Biochemist: The target is a putative minor capsid protein from Macrococcus canis, possibly just one domain of it.

Its sequence is: MTQLPLSFLIHEMEYHEFYGSDSWDTDLYRDPVTVKNIRFDETTVYSKDLTERKIVANGVVFVDGFHSTPILDYKEESKVYINGKKYIIVKVIPCYQPQSNTIHHYELEVV

The starting minibinder is: MRLHLVKEGLDLAKDPSVTSDEFASIMFFIRSLFIRYSDDKEAIKKAKKLSDTQLFNFSMEYVKANQ

In silico complex, binder last:
């Protein structure tokens, strides 16, 4: 079993799961969940597969599969608040332990 | 590329109190940083092939050369 050291996981976020949209195209979210012991890195994410580099996200949230609590299944389009600032999850990358269905960590690309 | 996170991970991995499980986890994280957020194709190839110990040494030199 592997886990990132707790001393690296110095942030927390309020996660609001995207639930759908109403008939007015207003996005609907479930009640917030505080996710403790995450690492937010506000460094631009660029595309790799284009002839020009395009910005695809403004940061990445690293969620450790052991220390980050509670354990959630993250959804694209969900919103998170980190240090009072709102971000939207545009990509959820599950990173599994080698030859395992056990999560090592998630990378959540946010805008 | 997230060299600041690679460097921070290496600083954590150097700590003599780090267990073998923690070392492996940090190296998995560093490997993921190269594979996903580097545009250096040779560094990505090395991150896919090298053992944890080899990647630790490679990453130490890589950070020195690129800071």
């Amino acid at each position: 079993m592997t886990q990132l050291p707790l001393s690296f996981l110095i942030h927390e976020m309020e996660y609001h799961e995207f639930y759908g949209s109403d008939s007015w195209d207003t996005d609907l979210y479930r009640d917030p969940v505080t996710v403790k012991n995450i690492r937010f890195d506000e460094t631009t994410v660029y595309s790799k597969d284009l002839t020009e580099r395009k910005i695809v996200a403004n940061g990445v949230v690293f969620v450790d599969g052991f220390h980050s609590t509670p354990i959630l299944d993250y959804k694209e389009e969900s919103k998170v608040y980190i240090n009072g600032k709102k971000y939207i999850i545009v990509k959820v990358i599950p990173c599994y332990q080698p030859q395992s269905n056990t999560i090592h960590h998630y990378e959540l690309e946010v805008v | 590329m997230r060299l600041h996170l690679v460097k921070e991970g290496l600083d954590l991995a150097k700590d003599p109190s780090v267990t073998s499980d923690e070392f492996a986890s940090i190296m998995f994280f560093i490997r993921s940083l190269f594979i996903r957020y580097s545009d250096d194709k040779e560094a990505i190839k090395k991150a896919k092939k090298l053992s944890d110990t080899q990647l630790f040494n490679f990453s130490m030199e890589y950070v020195k050369a690129n800071q």

Where does it sit?

Structural biologist: Its first two helices lie against the target's strands and N-terminal segment, around target Phe8 and Phe62. The structures and binding outcomes are all predictions, with no measured affinity behind them.

Biochemist: What does G9L/L12I/F28Y do?

Structural biologist: In the binder's first helix, Gly9 has no lasting contact and Leu12 rests on target Phe8. Phe28, in the second, meets target Cys95, Pro98, His104 and His105. The predicted effect is positive, making this variant the parent, the design to beat. Leu9 now covers target Phe8, Ile12 meets target Pro5, and Tyr28 hydrogen-bonds to the backbone of target Tyr96. Extra nonpolar burial and the new bond may both contribute.

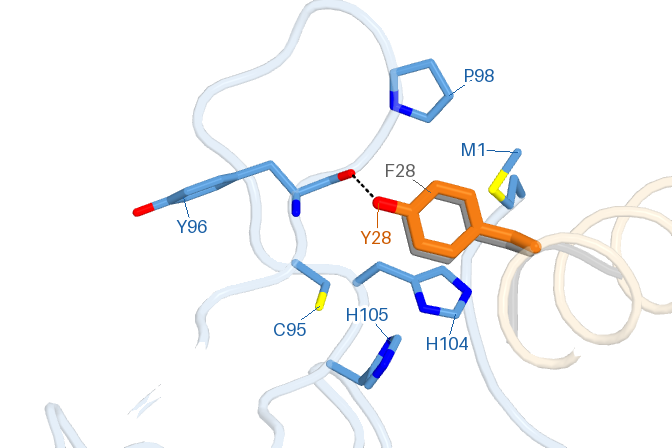
F28Y beside target Tyr96, Pro98 and His104, with the old side chain gray, the new orange and target residues blue. In every panel, a dashed line is a polar contact in that particular model; a bond that most other predictions lack is treated as absent in the text.

Biochemist: And A24S/Y28F/I44Q?

Structural biologist: Binder Ala24 grazes target Met1, Ile44 grazes target Lys48, and Tyr28 makes that backbone bond. The variant comes out behind in the prediction. Phe28 still packs but lacks the bonding hydroxyl, and Ser24 has no steady partner. Either change could matter, as could Gln44.

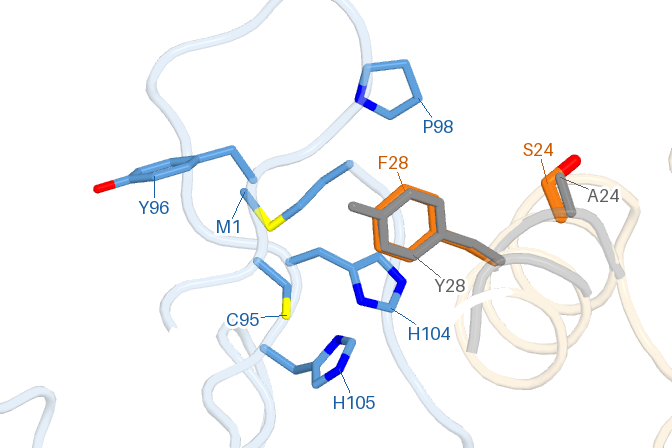
Y28F and A24S near target Met1, Tyr96 and His104.

Biochemist: What about L5E/Y28N/S32T?

Structural biologist: Binder Leu5 packs against target Phe8, Asp41 and Phe62, Tyr28 lies against target Met1, His104 and His105, and Ser32 skims target His105 and Glu107. This is predicted to be strongly deleterious, and no reliable binding arrangement emerges. Putting a carboxylate among aromatic rings and beside an aspartate probably costs, as may losing the ring at 28.

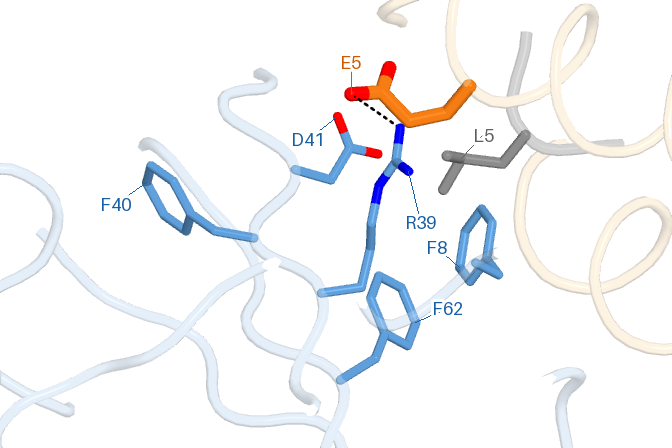
L5E with target Phe8, Asp41 and Phe62.

Biochemist: How does R2S/V18P/S32N fare?

Structural biologist: Binder Arg2 forms a salt bridge with target Asp41 and bonds to the backbone of target Thr43. Val18 sits in a loop away from the interface, and Ser32 makes only glancing contact. The swaps are expected to help, and all enter the parent. Ser2 hydrogen-bonds to target Asp41 and Thr43, and binder Tyr37 gains a bond to target Glu109. Serine may bond with less loss of flexibility, or proline may stiffen its loop.

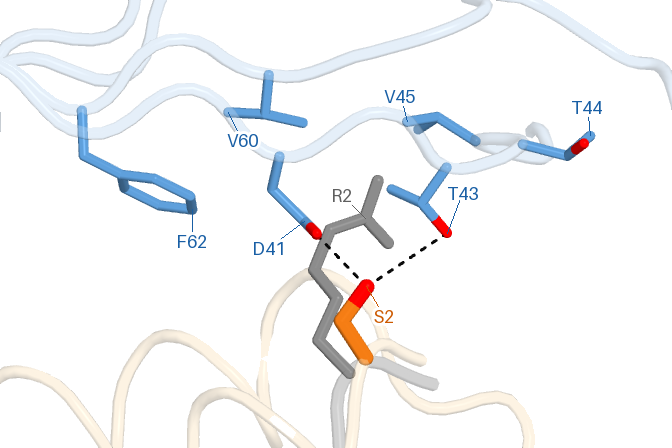
R2S beside target Asp41 and Thr43.

Biochemist: What happens with N32Y alone?

Structural biologist: Binder Asn32 only brushes target Glu107. The swap is predicted to be neutral, so the parent stays. Tyr32 packs against target Cys95, His105 and Glu107 and bonds to the glutamate, but binder Ser2 and Ser25 give up some hydrogen bonds. The gains and losses may cancel.

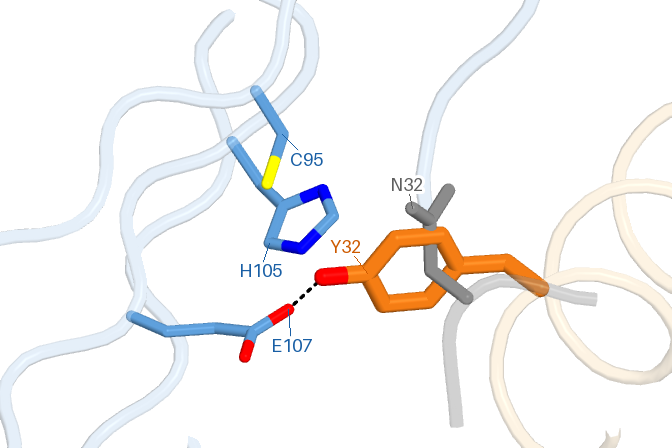
N32Y with target Cys95, His105 and Glu107.

Biochemist: And L5A/F34W/I35Q?

Structural biologist: Binder Leu5 spans target Phe8, Asp41 and Phe62. Phe34 grazes target Lys48, to which Ile35 bonds through its backbone. The predicted effect is negative. Ala5 reaches only target Phe8, Trp34 finds no partner, and Gln35 loses the bond. Alanine is plausibly too small for leucine's space, though it isn't tested alone.

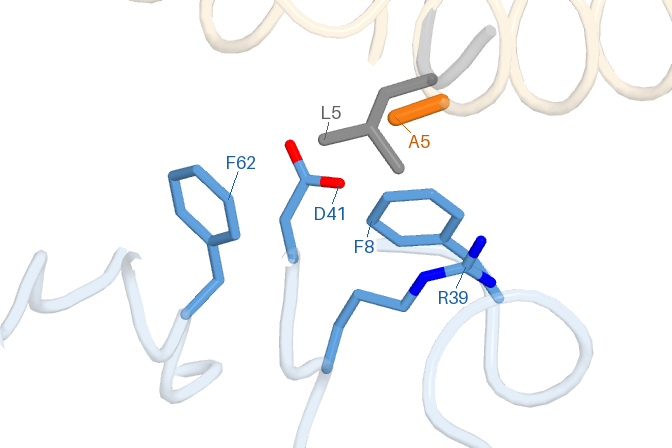
L5A with target Phe8, Asp41 and Phe62.

Biochemist: What about I12A/I26L/F34V?

Structural biologist: Binder Ile12 and Ile26 both rest on target Pro5, while Phe34 is peripheral. The trio is expected to hurt. Ala12 hardly reaches the proline, and neither Leu26 nor Val34 holds a contact. Although binder Leu9 now meets target Pro5, that ring probably ends up less well covered.

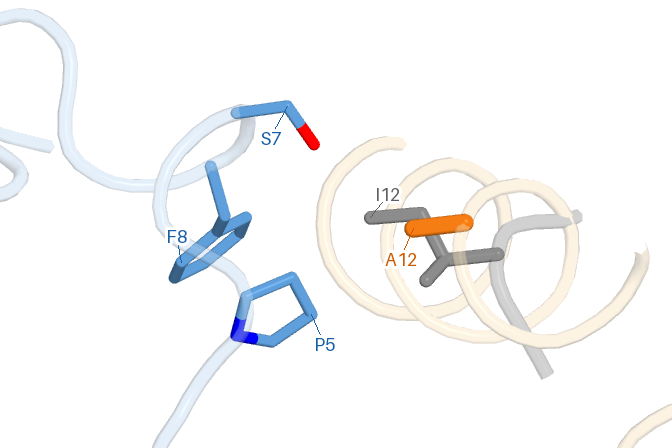
I12A near target Pro5 and Phe8.

Biochemist: How about E8D/F29Y/F34Y?

Structural biologist: Binder Glu8 lies against target Phe8 and pairs with target Arg39. Phe29 nestles among target Leu4, Phe8, Phe62 and His105, and Phe34 skims target Lys48. The prediction is essentially unchanged, and the parent is kept. Asp8 preserves the salt bridge, while Tyr29 keeps its packing and bonds to target Asp64. Tyr34 makes no steady contact. Conserving the charge and ring likely explains the tolerance.

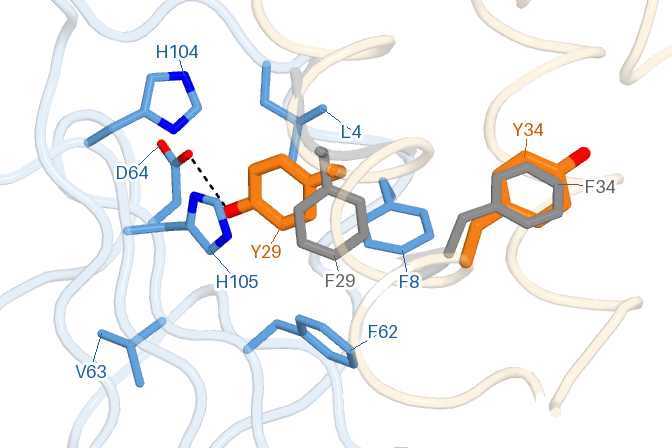
F29Y and F34Y, with target Leu4, Phe8, Phe62 and Asp64.

Biochemist: What does P16M do?

Structural biologist: Binder Pro16 is in the loop between the first two helices, clear of the target. This variant comes out ahead in the prediction and becomes the parent. Met16 is also out of contact, though binder Leu9 gains packing on target Pro5. The loop may let the helices settle differently, but the contacts offer no clear explanation.

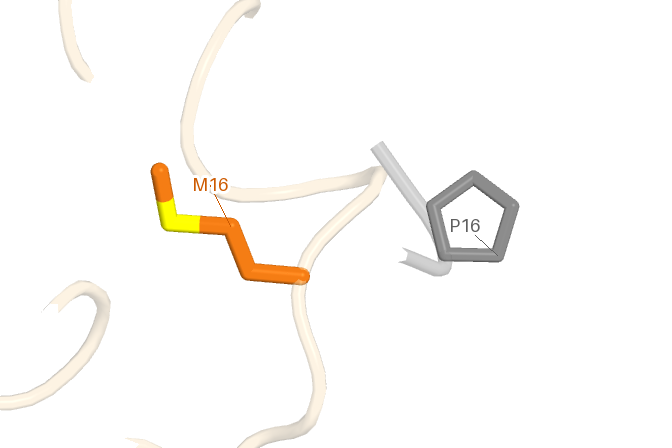
P16M, with the old binder overlaid on the new pose and no target residue close enough to draw.

Biochemist: And L5N/A24K/Y37H?

Structural biologist: Binder Leu5 sits between target Phe8 and Phe62, and Ala24 grazes target Met1. Tyr37 covers target Val45 and Val60 while bonding to target Glu107 and Glu109. The combination is predicted to be deleterious. Asn5 bonds to target Arg39 and Asp41 but leaves Phe62, His37 retains only target Glu107, and Lys24 stays marginal. The new polar contacts apparently cannot repay the lost nonpolar packing.

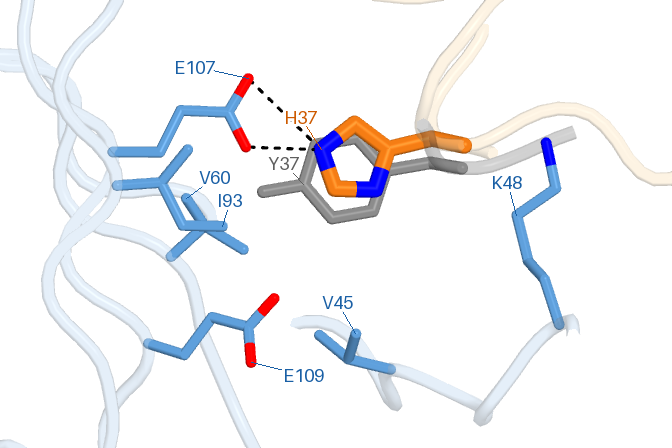
Y37H with target Val45, Val60, Glu107 and Glu109.

Biochemist: What about H4S/E8L/S25P?

Structural biologist: Binder His4 bonds to target Asp41, and Glu8 pairs with target Arg39. Ser25 bonds to target His104 and the backbone of target Thr2 and Gln3. The predicted effect is strongly negative. Ser4 loses contact, Leu8 keeps only the packing on target Phe8, and Pro25 merely rests on target Gln3. All three polar links vanish, and proline may also strain the second helix.

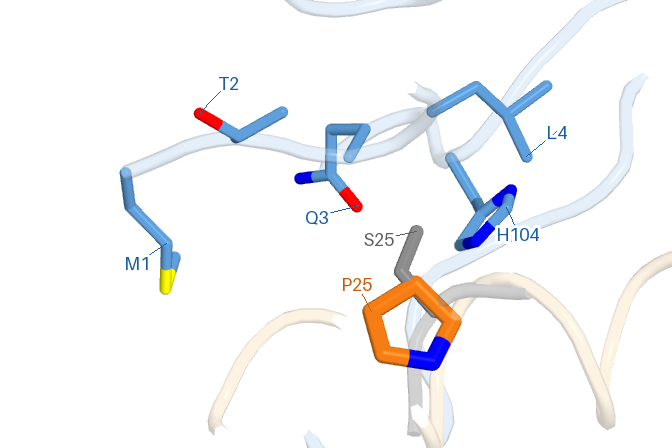
S25P beside target Thr2, Gln3 and His104.

Biochemist: How does I35E fare?

Structural biologist: Binder Ile35, late in the second helix, bonds to target Lys48 through its backbone. It finishes level with the parent in the prediction and isn't adopted. Glu35 only brushes the lysine and forms no salt bridge, which suggests this position contributes little.

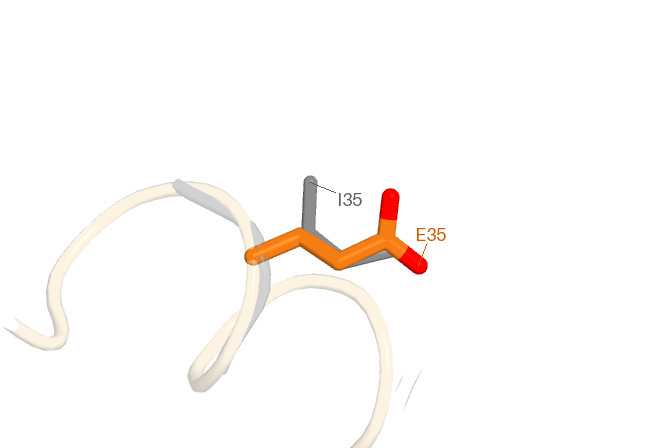
I35E, with no target residue close enough to draw.

Biochemist: And E8P?

Structural biologist: Binder Glu8 touches target Phe8 and balances the charge of target Arg39. This swap is expected to hurt badly. Pro8 loses both contacts, and binder Ser2, Leu9 and Tyr28 each lose one. Proline has no amide hydrogen for helical bonding, so the damage probably includes a distorted first helix.

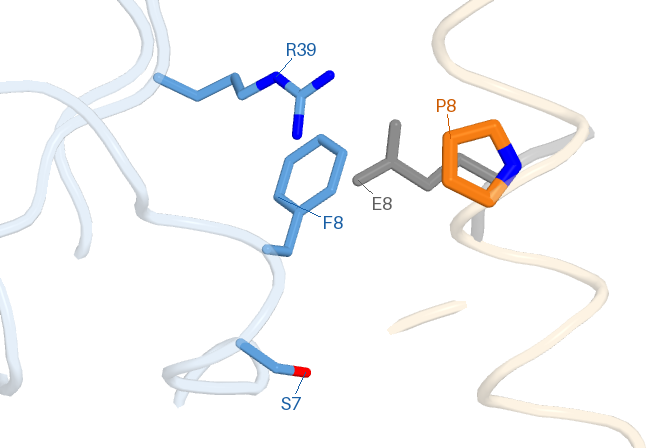
E8P near target Phe8 and Arg39.

Biochemist: What happens with Y28F/R36N/Q54E?

Structural biologist: Binder Tyr28 bonds to the backbone of target Tyr96. Arg36 packs on target Ile93, pairs with target Glu107 and makes a backbone bond to target Lys48. Gln54 is off the interface. The set is predicted to be neutral and isn't carried forward. Phe28 packs more broadly, adding target Tyr96 and His105, while Asn36 hydrogen-bonds to target Glu107. Neither the hydroxyl nor this salt bridge seems essential, so the earlier setback with Y28F may reflect its accompanying swaps or its different parent.

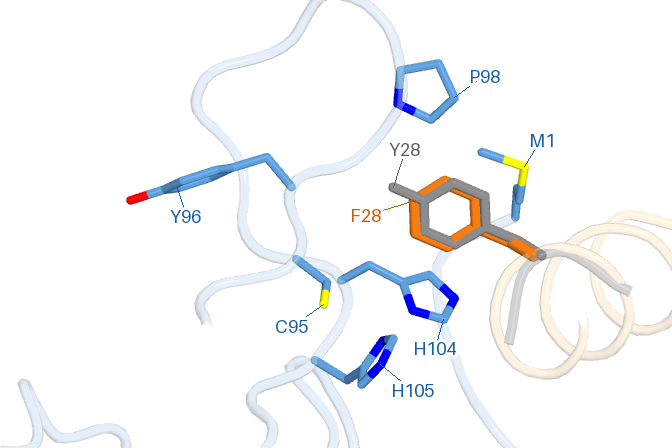
Y28F among target Tyr96, Pro98, His104 and His105.

Biochemist: How about I26V?

Structural biologist: Binder Ile26 leans on target Pro5. The predicted effect is negligible, leaving the parent in place. Val26 keeps that contact, although binder Leu9 loses the proline and Tyr37 its bond to target Glu109. A smaller beta-branched side chain seems sufficient.

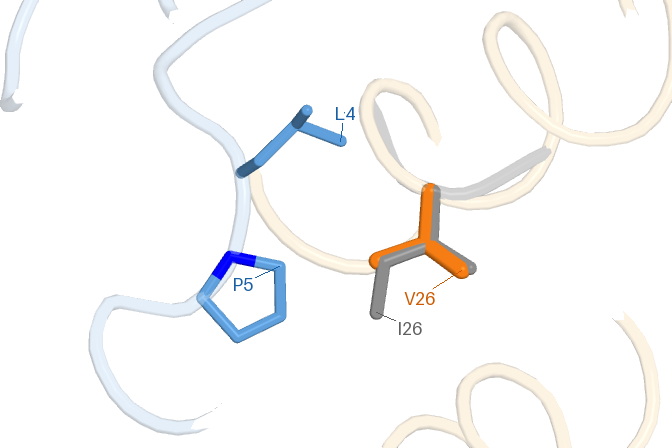
I26V beside target Leu4 and Pro5.

Biochemist: And S2M/V6P/I12L?

Structural biologist: Binder Ser2 bonds to target Asp41 and Thr43, Val6 has no lasting contact, and Ile12 rests on target Pro5. The variant falls far behind in the prediction. Leu12 keeps its contact, but Met2 loses both bonds. Pro6 meets target Phe8, while binder Leu5 leaves it and both Leu5 and His4 leave target Asp41. Proline may be displacing the start of the helix, compounding the loss of serine's hydroxyl.

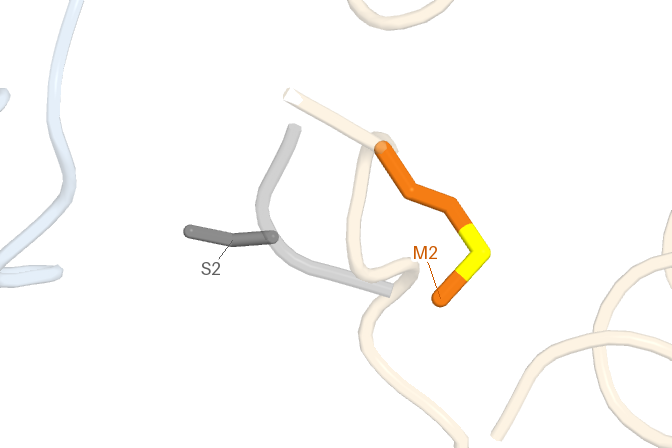
S2M, with the old binder overlaid on the new pose and no target residue close enough to draw.

Biochemist: Which design is best overall?

Structural biologist: The parent carrying R2S/G9L/L12I/P16M/V18P/F28Y/S32N. It comes out far ahead of the start in the prediction, with a confidently modelled interface.

Its sequence is: MSLHLVKELLDIAKDMSPTSDEFASIMYFIRNLFIRYSDDKEAIKKAKKLSDTQLFNFSMEYVKANQ

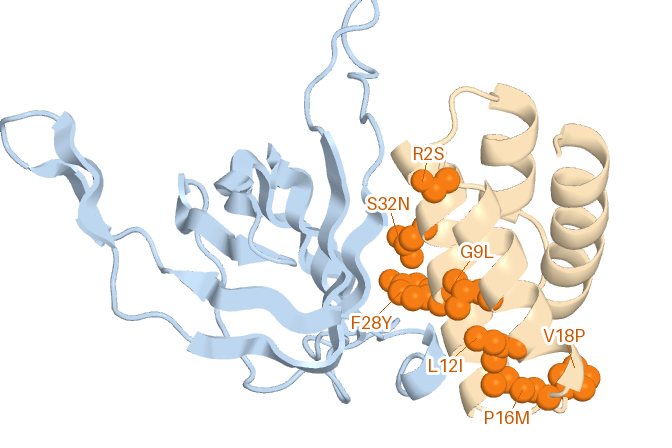
The final complex, target pale blue and binder pale orange, with side chains that differ from the start as orange spheres.

Biochemist: So what does this target want from a binder?

Structural biologist: The predictions favor nonpolar cover for target Pro5, Phe8 and Phe62, supplied by binder Leu5, Leu9, Ile12, Phe29 and Leu33, with isoleucine or valine at 26. They also favor an aromatic ring at binder position 28, near target Pro98 and His104, and tyrosine at 37, reaching both the target's valines and its glutamates.

Around that packing, they favor hydrogen-bonding side chains like binder Ser2 and His4 facing target Asp41, an acid at 8 for target Arg39, and Ser25 against the target's N-terminal backbone. Binder positions 32 and 35 look tolerant, and the loop around 16 can matter without touching the target.

The predictions argue against small or polar residues at binder position 5, thinner packing on target Pro5, and proline within the two contacting helices. Most of those warnings come from combined swaps, and only the one against proline at 8 rests on a single change.